# Side-chain replacements in a minibinder against a FAS1 domain protein

## The starting design

The target is a FAS1 domain-containing protein from Bacteroidota, and the binder is a helical minibinder of 87 residues.

Target sequence: MSDKTIYEYLLTDDYNWDLTVQMIEHAGLTDVFNGIDPNYPQVMFMGLTSHSIRKWIYTQNLESVSQTDPEVCRQILLNHLFEDVYLRDEIPLIQDGGVYITSIGGAEIQLFTEEDIDLIYGVGPVLVKFNSADGTSIRFAQIASADIHPSNGIVHSMHYDYIIDKL

Starting binder sequence: SSPKVRAFFARLNEMAREALYEFAEENGITSPAEIYEIYRDLAAGFRGFLAENGLDPDELDPDDEEEKQRMIDVLRLYIDQFLGALQ

Co-folded model of the target and the binder:
């Protein structure tokens, strides 16, 4: 496991996390991601990548994180932070119902695993995904890289096409 | 296989998932486990359906836009038949 906090981990890869770090700072959430906030010593972050954040900024006709509303950034980030901490191997299969968890921001998801099934190539590896609890706002959102394990929790990197403002 | 072919097949998978999600919404199917099982069964039959229509995805020329369009048309027909039979 890494000695780095989630925040320090995100700083190691600007390509994937540069805008994520800016968004965390803009939202005033640095202490949570650094494991300093005593209310949140351990968290699971469904990691929003710079690619997804850039797309979100452009859909608003903006050019930078600094131009966004910090309260909206805060709500989006809190919707992707959980006090529940799950490694991929701990996440139930969709056939077994997955697990329902609620983010610090109050968004409820069904977190689950399932086999990747391809029309052409057949059954592939086990993937981590989630649905919003309403079953419609987000369906089968996919984790790109699971089980990133900093000192203060877990990061599951979302696929970079993930739309960040629907949860 | 070439990156173009893999990108095209990824698009076919997206089309099938989107159609299934629309079907599920229209029919009040909200269980993610049920949706997964329907997709698994749909995916299991697609190569066979392509073969019945004279199409072999292992032989796709990445630049053959006519054959790609035929695969899209066959996928749409397959999805309609498969989901229609669940009614």
């Amino acid at each position: 496991m890494s000695d780095k906090t989630i925040y320090e981990y995100l700083l190691t890869d600007d390509y994937n996390w540069d805008l994520t770090v800016q968004m965390i700072e803009h939202a005033g959430l640095t202490d949570v991601f650094n494991g300093i906030d005593p209310n949140y010593p351990q968290v699971m972050f469904m990691g929003l990548t710079s690619h997804s954040i850039r797309k979100w900024i452009y859909t608003q006709n903006l050019e930078s994180v600094s131009q966004t509303d910090p309260e909206v950034c805060r709500q989006i980030l809190l919707n992707h932070l959980f006090e529940d901490v799950y490694l991929r191997d701990e996440i139930p299969l969709i056939q077994d119902g997955g697990v329902y968890i609620t983010s610090i921001g109050g968004a409820e998801i069904q977190l689950f695993t399932e086999e990747d099934i391809d029309l052409i190539y057949g059954v592939g590896p086990v993937l981590v995904k989630f649905n919003s609890a309403d079953g419609t706002s987000i369906r089968f959102a996919q984790i790109a890289s699971a089980d990133i394990h900093p000192s203060n929790g877990i990061v599951h990197s979302m696929h970079y096409d993930y739309i960040i403002d629907k949860l | 296989s070439s990156p173009k072919v893999r990108a095209f097949f990824a698009r076919l998978n997206e089309m099938a998932r989107e159609a299934l999600y629309e079907f599920a919404e229209e029919n009040g199917i909200t269980s993610p486990a049920e949706i997964y099982e329907i997709y698994r069964d749909l995916a299991a039959g697609f190569r066979g359906f392509l073969a019945e229509n004279g199409l072999d995805p292992d032989e796709l020329d990445p630049d053959d836009e006519e054959e790609k369009q035929r695969m899209i048309d066959v996928l749409r027909l397959y999805i309609d038949q498969f989901l229609g039979a669940l009614q």

All structures and binding changes described here are computational predictions, and none has been confirmed by measurement.

The binder meets the target mainly through its first two helices. Binder F9, A16, A43, F46 and L75 gather around target loop residues L119 and I120, while binder R17 forms a salt bridge with target D116. Binder Y36, Y39 and R40 lie against the strand residue I117 of the target. Further along, binder P32 and A33 touch target I94, and binder Y21 and I35 touch target F140.

Each mutant carries one replacement in the binder and is compared with the parent, the best design up to that point.

## I35L

Replacing I35 with leucine in helix 2 leaves predicted affinity about the same. Both side chains rest against target F140. They are hydrophobic isomers, and this aromatic neighbor seems to accept either branching pattern. The parent keeps I35.

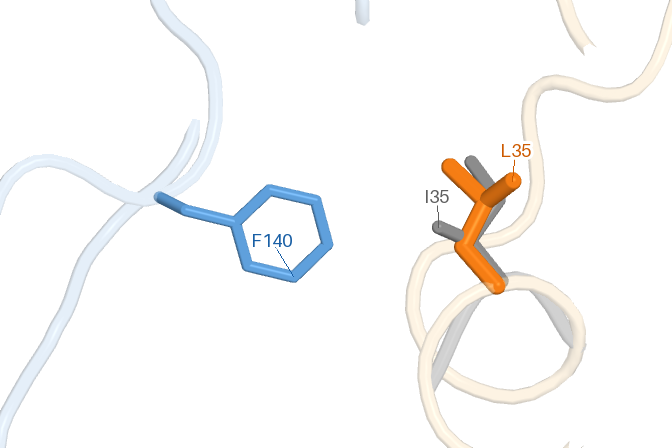
Binder replacement I35L beside target F140, with the old side chain in gray, the new one in orange and target residues in blue. These views use one predicted model apiece and draw its polar contacts as dashes; the description keeps to bonds found in a majority of the models.

## R47T

R47T, also in helix 2, has no appreciable effect on the modelled interface. The arginine lies against target I120 and hydrogen-bonds to its backbone, whereas threonine keeps only the packing. That hydrogen bond therefore appears dispensable, and the parent is unchanged.

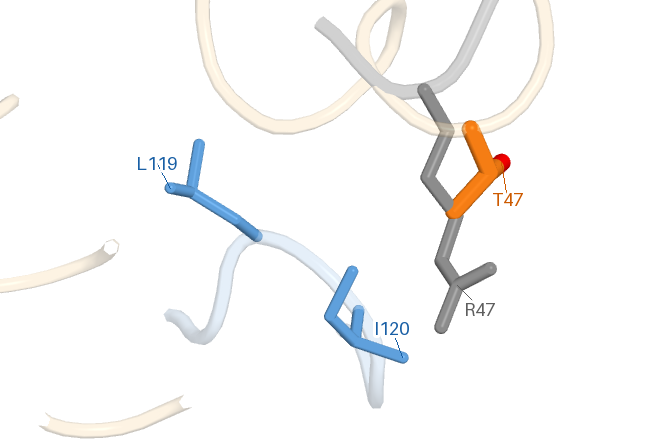
Binder replacement R47T with target L119 and I120.

## P57D

The loop replacement P57D brings neither a predicted gain nor a loss. Aspartate touches target I120 as proline does, although binder R17 and R47 lose their hydrogen bonds to the backbones of target I117 and I120, respectively. The contacts do not show why this costs so little. P57 stays.

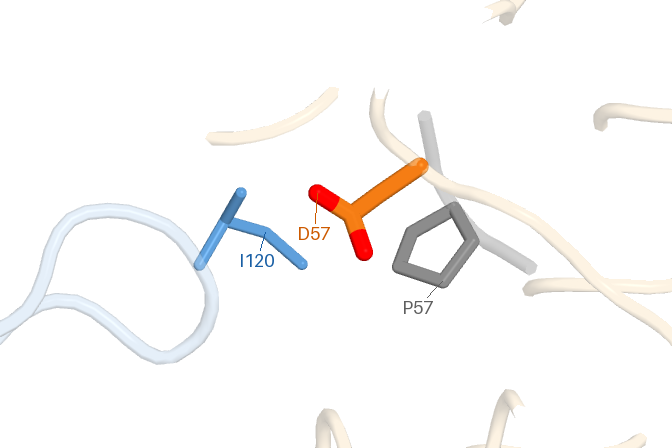
Binder replacement P57D next to target I120.

## R6E

Reversing the charge in helix 1 with R6E leaves predicted binding essentially level. Glutamate preserves the packing against target Y121 and adds a hydrogen bond to it, while binder R40 loses contact with target I117. The sign of the charge seems unimportant beside this tyrosine, and R6 is retained.

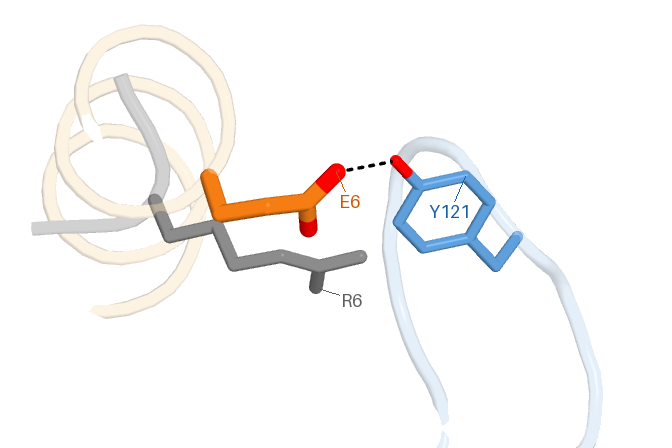
Binder replacement R6E alongside target Y121.

## Y39M

With Y39M in helix 2, predicted affinity holds steady. Methionine takes over the tyrosine's contact with target I117, suggesting that a flexible nonpolar chain serves about as well as a ring in this parent. The replacement is not carried forward.

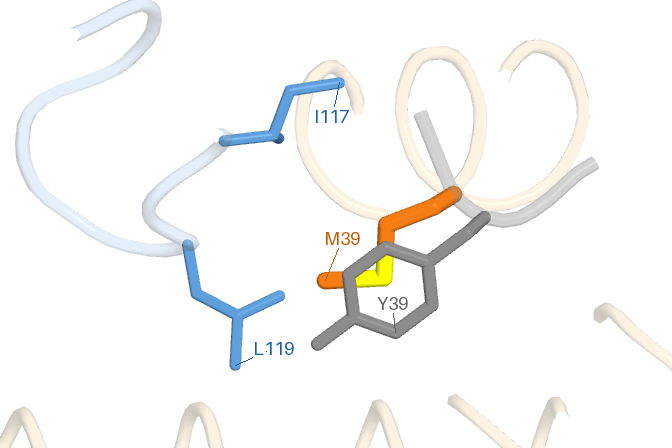
Binder replacement Y39M with target I117 and L119.

## A43D

A43D gives a large predicted loss. In the parent, this helix 2 alanine sits against target L119. The mutant yields no reliable model of the complex, so its contacts cannot be read. A plausible cause is the cost of burying a larger, charged group against a leucine. A43 remains.

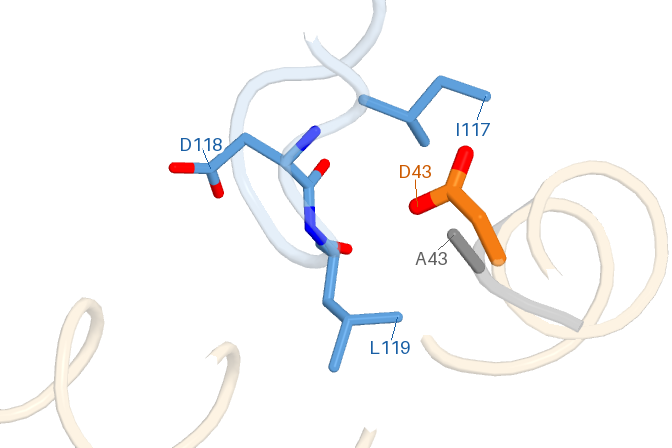
Binder replacement A43D near target I117, D118 and L119.

## E25L

E25L in helix 1 is predicted to strengthen binding. The glutamate only grazes target R139, and the leucine only grazes target I138, so direct contacts explain little. An uncharged side chain may suit this partly nonpolar edge, or leucine may favor the helix. This mutant becomes the parent.

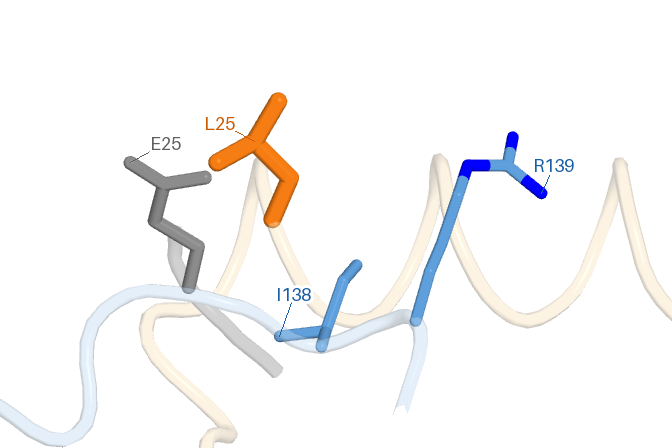
Binder replacement E25L with target I138 and R139.

## P32A

The modelled interface improves greatly with P32A, near the start of helix 2. In the current parent, proline touches target I94, F112 and F140, and alanine keeps the same partners. The new contacts arise nearby: the backbone of binder Y21 hydrogen-bonds to target R139, and binder L25 settles against that arginine. The smaller, less constrained residue may let this end of the binder seat more closely. P32A joins E25L in the parent.

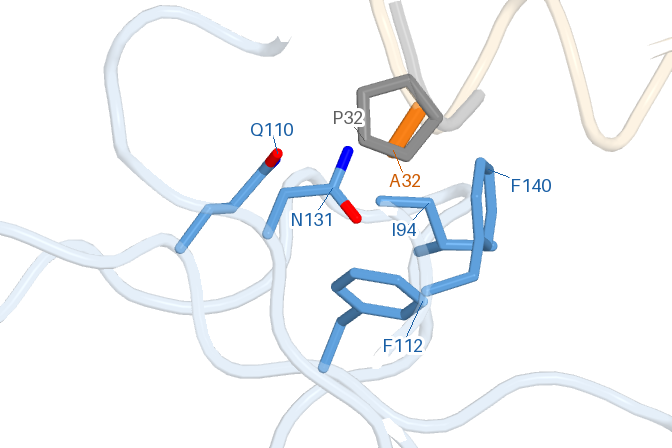
Binder replacement P32A among target I94, Q110, F112, N131 and F140.

## I35W

Predicted affinity decreases sharply with I35W. Tryptophan still reaches target F140, but binder Y21 and L25 lose their contacts with target R139. Since leucine is tolerated here in an earlier parent, the likely problem is bulk, with the indole holding helix 1 away from the target. The parent keeps I35.

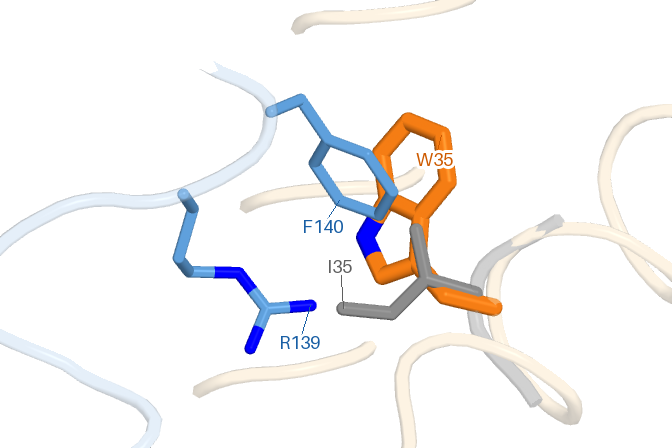
Binder replacement I35W with target R139 and F140.

## R17Y

R17Y in helix 1 is predicted to weaken binding substantially. Arginine supplies the salt bridge to target D116 and a hydrogen bond to the backbone of target I117, despite lying near the positive charge of target K129. Tyrosine makes neither and merely brushes I117. Binder Y39 gains contact with target L119, but this apparently cannot make up for the lost polar interactions. R17 stays.

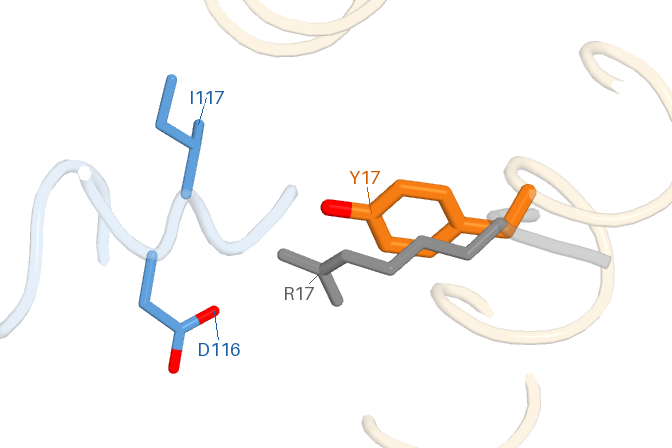
Binder replacement R17Y facing target D116 and I117.

## L50R

The modelled interface deteriorates with L50R in helix 2. Leucine has only marginal contact with target I120, while arginine reaches the backbone of target L119 with a hydrogen bond. However, binder F46 loses its packing on I120, binder R47 loses its hydrogen bond there, and binder L25 leaves target R139. The long, charged side chain probably disturbs the fit around the hydrophobic loop. L50 is retained.

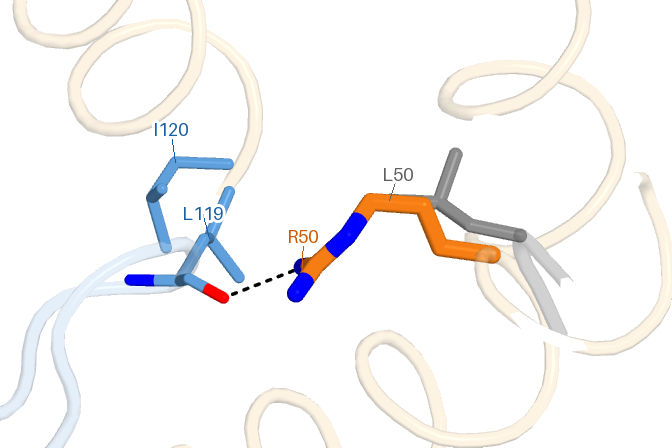
Binder replacement L50R beside target L119 and I120.

## Y36K

A large predicted loss follows Y36K. This helix 2 tyrosine spans target I94, Q95, E114 and I117 and hydrogen-bonds to target E115. No dependable binding arrangement emerges for the lysine mutant. Although the nearby glutamates might seem to invite a positive charge, the site probably needs the ring's broad packing surface. The parent is unchanged.

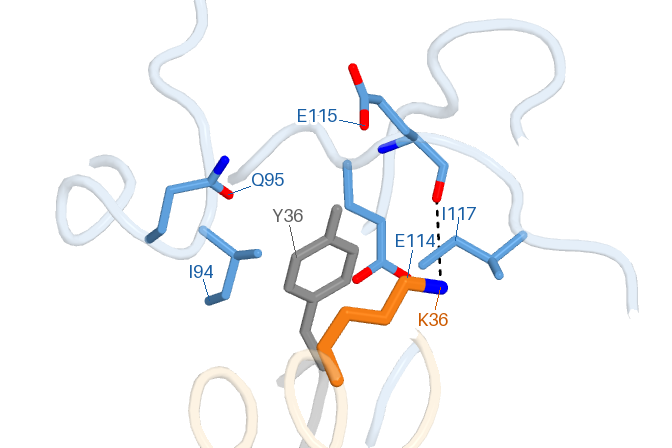
Binder replacement Y36K with target I94, Q95, E114, E115 and I117.

## N13S

Predicted affinity increases with N13S in helix 1. Asparagine packs against target D118 and L119 and hydrogen-bonds to D118 and the L119 backbone. Serine keeps only the bond to that backbone. Meanwhile, binder Y39 gains a hydrogen bond to the backbone of target I117 and packs against L119. The shorter side chain may leave room for a better fit between this target segment and helix 2. N13S is carried forward with E25L and P32A.

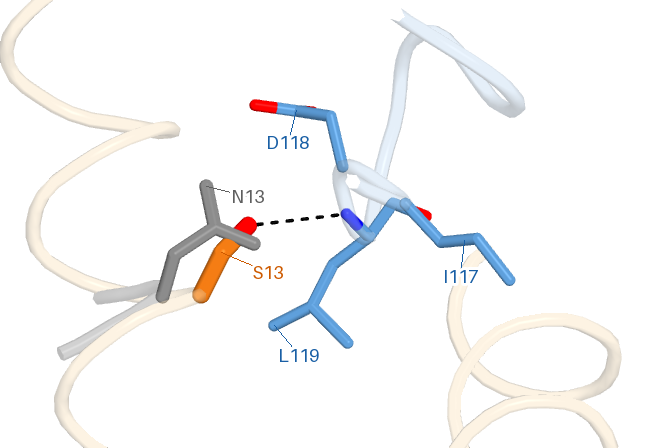
Binder replacement N13S with target I117, D118 and L119.

## A32W

With A32W, the modelled interface deteriorates markedly. Tryptophan retains alanine's contacts with target I94, F112 and F140 and extends to target N131 and I138, while binder Y21 also reaches I138. Yet binder Y21 and L25 lose their contacts with target R139, and binder I35 comes off F140. Together with the proline comparison, this suggests a tight space where extra bulk displaces neighboring contacts. A32 remains.

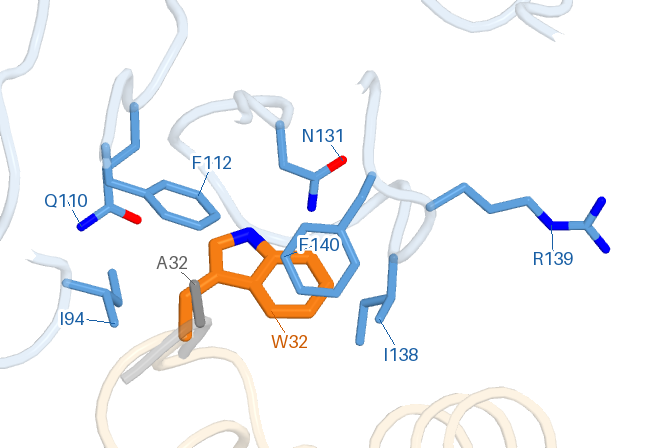
Binder replacement A32W among target I94, Q110, F112, N131, I138, R139 and F140.

## L25Y

L25Y makes little difference to predicted binding. Leucine now rests against target T136 and R139, whereas tyrosine touches only R139. This edge appears to accept either uncharged, largely nonpolar side chain. The parent keeps L25.

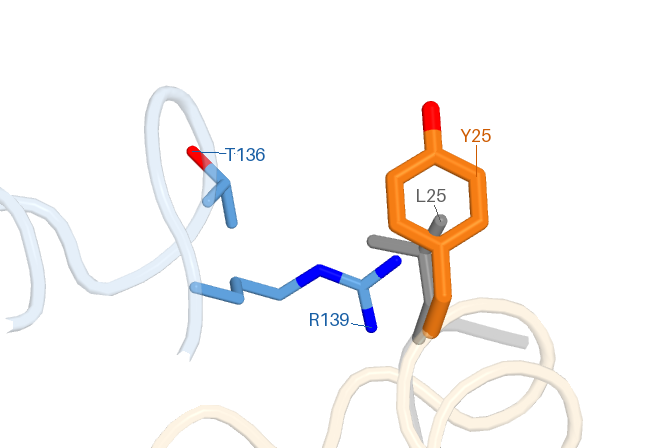
Binder replacement L25Y next to target T136 and R139.

## The final design

The best design combines N13S, E25L and P32A, and shows a large predicted gain over the start, with a confidently modelled interface.

Final binder sequence: SSPKVRAFFARLSEMAREALYEFALENGITSAAEIYEIYRDLAAGFRGFLAENGLDPDELDPDDEEEKQRMIDVLRLYIDQFLGALQ

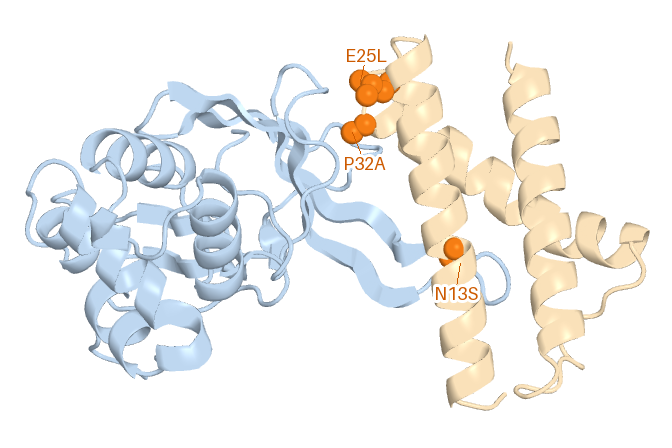
The whole final complex, with the target in pale blue, the binder in pale orange and the side chains that differ from the start as orange spheres.

## What this target wants from a binder

The predictions favor nonpolar cover for target I117, L119 and I120, supported by well-placed polar contacts. Binder Y36 provides a broad aromatic surface, R17 pairs with target D116, and the small A43 fits against L119. Binder F9, A16, F46 and L75 also line this region, though their individual contributions are untested. At binder position 13, serine is preferred to asparagine and still hydrogen-bonds to the target backbone.

Around target I94, F112, R139 and F140, the models favor alanine at binder position 32, isoleucine or leucine at 35, and leucine or tyrosine at 25. Binder positions 6, 39, 47 and 57 tolerate the replacements tried, although Y39 is varied only before it acquires its backbone hydrogen bond.

The predictions argue against tryptophan at binder positions 32 and 35, aspartate at 43, arginine at 50, and giving up R17 or Y36. They also suggest judging a side chain by its effect on its neighbors, since the smaller residues at 13 and 32 improve the modelled interface without gaining partners of their own.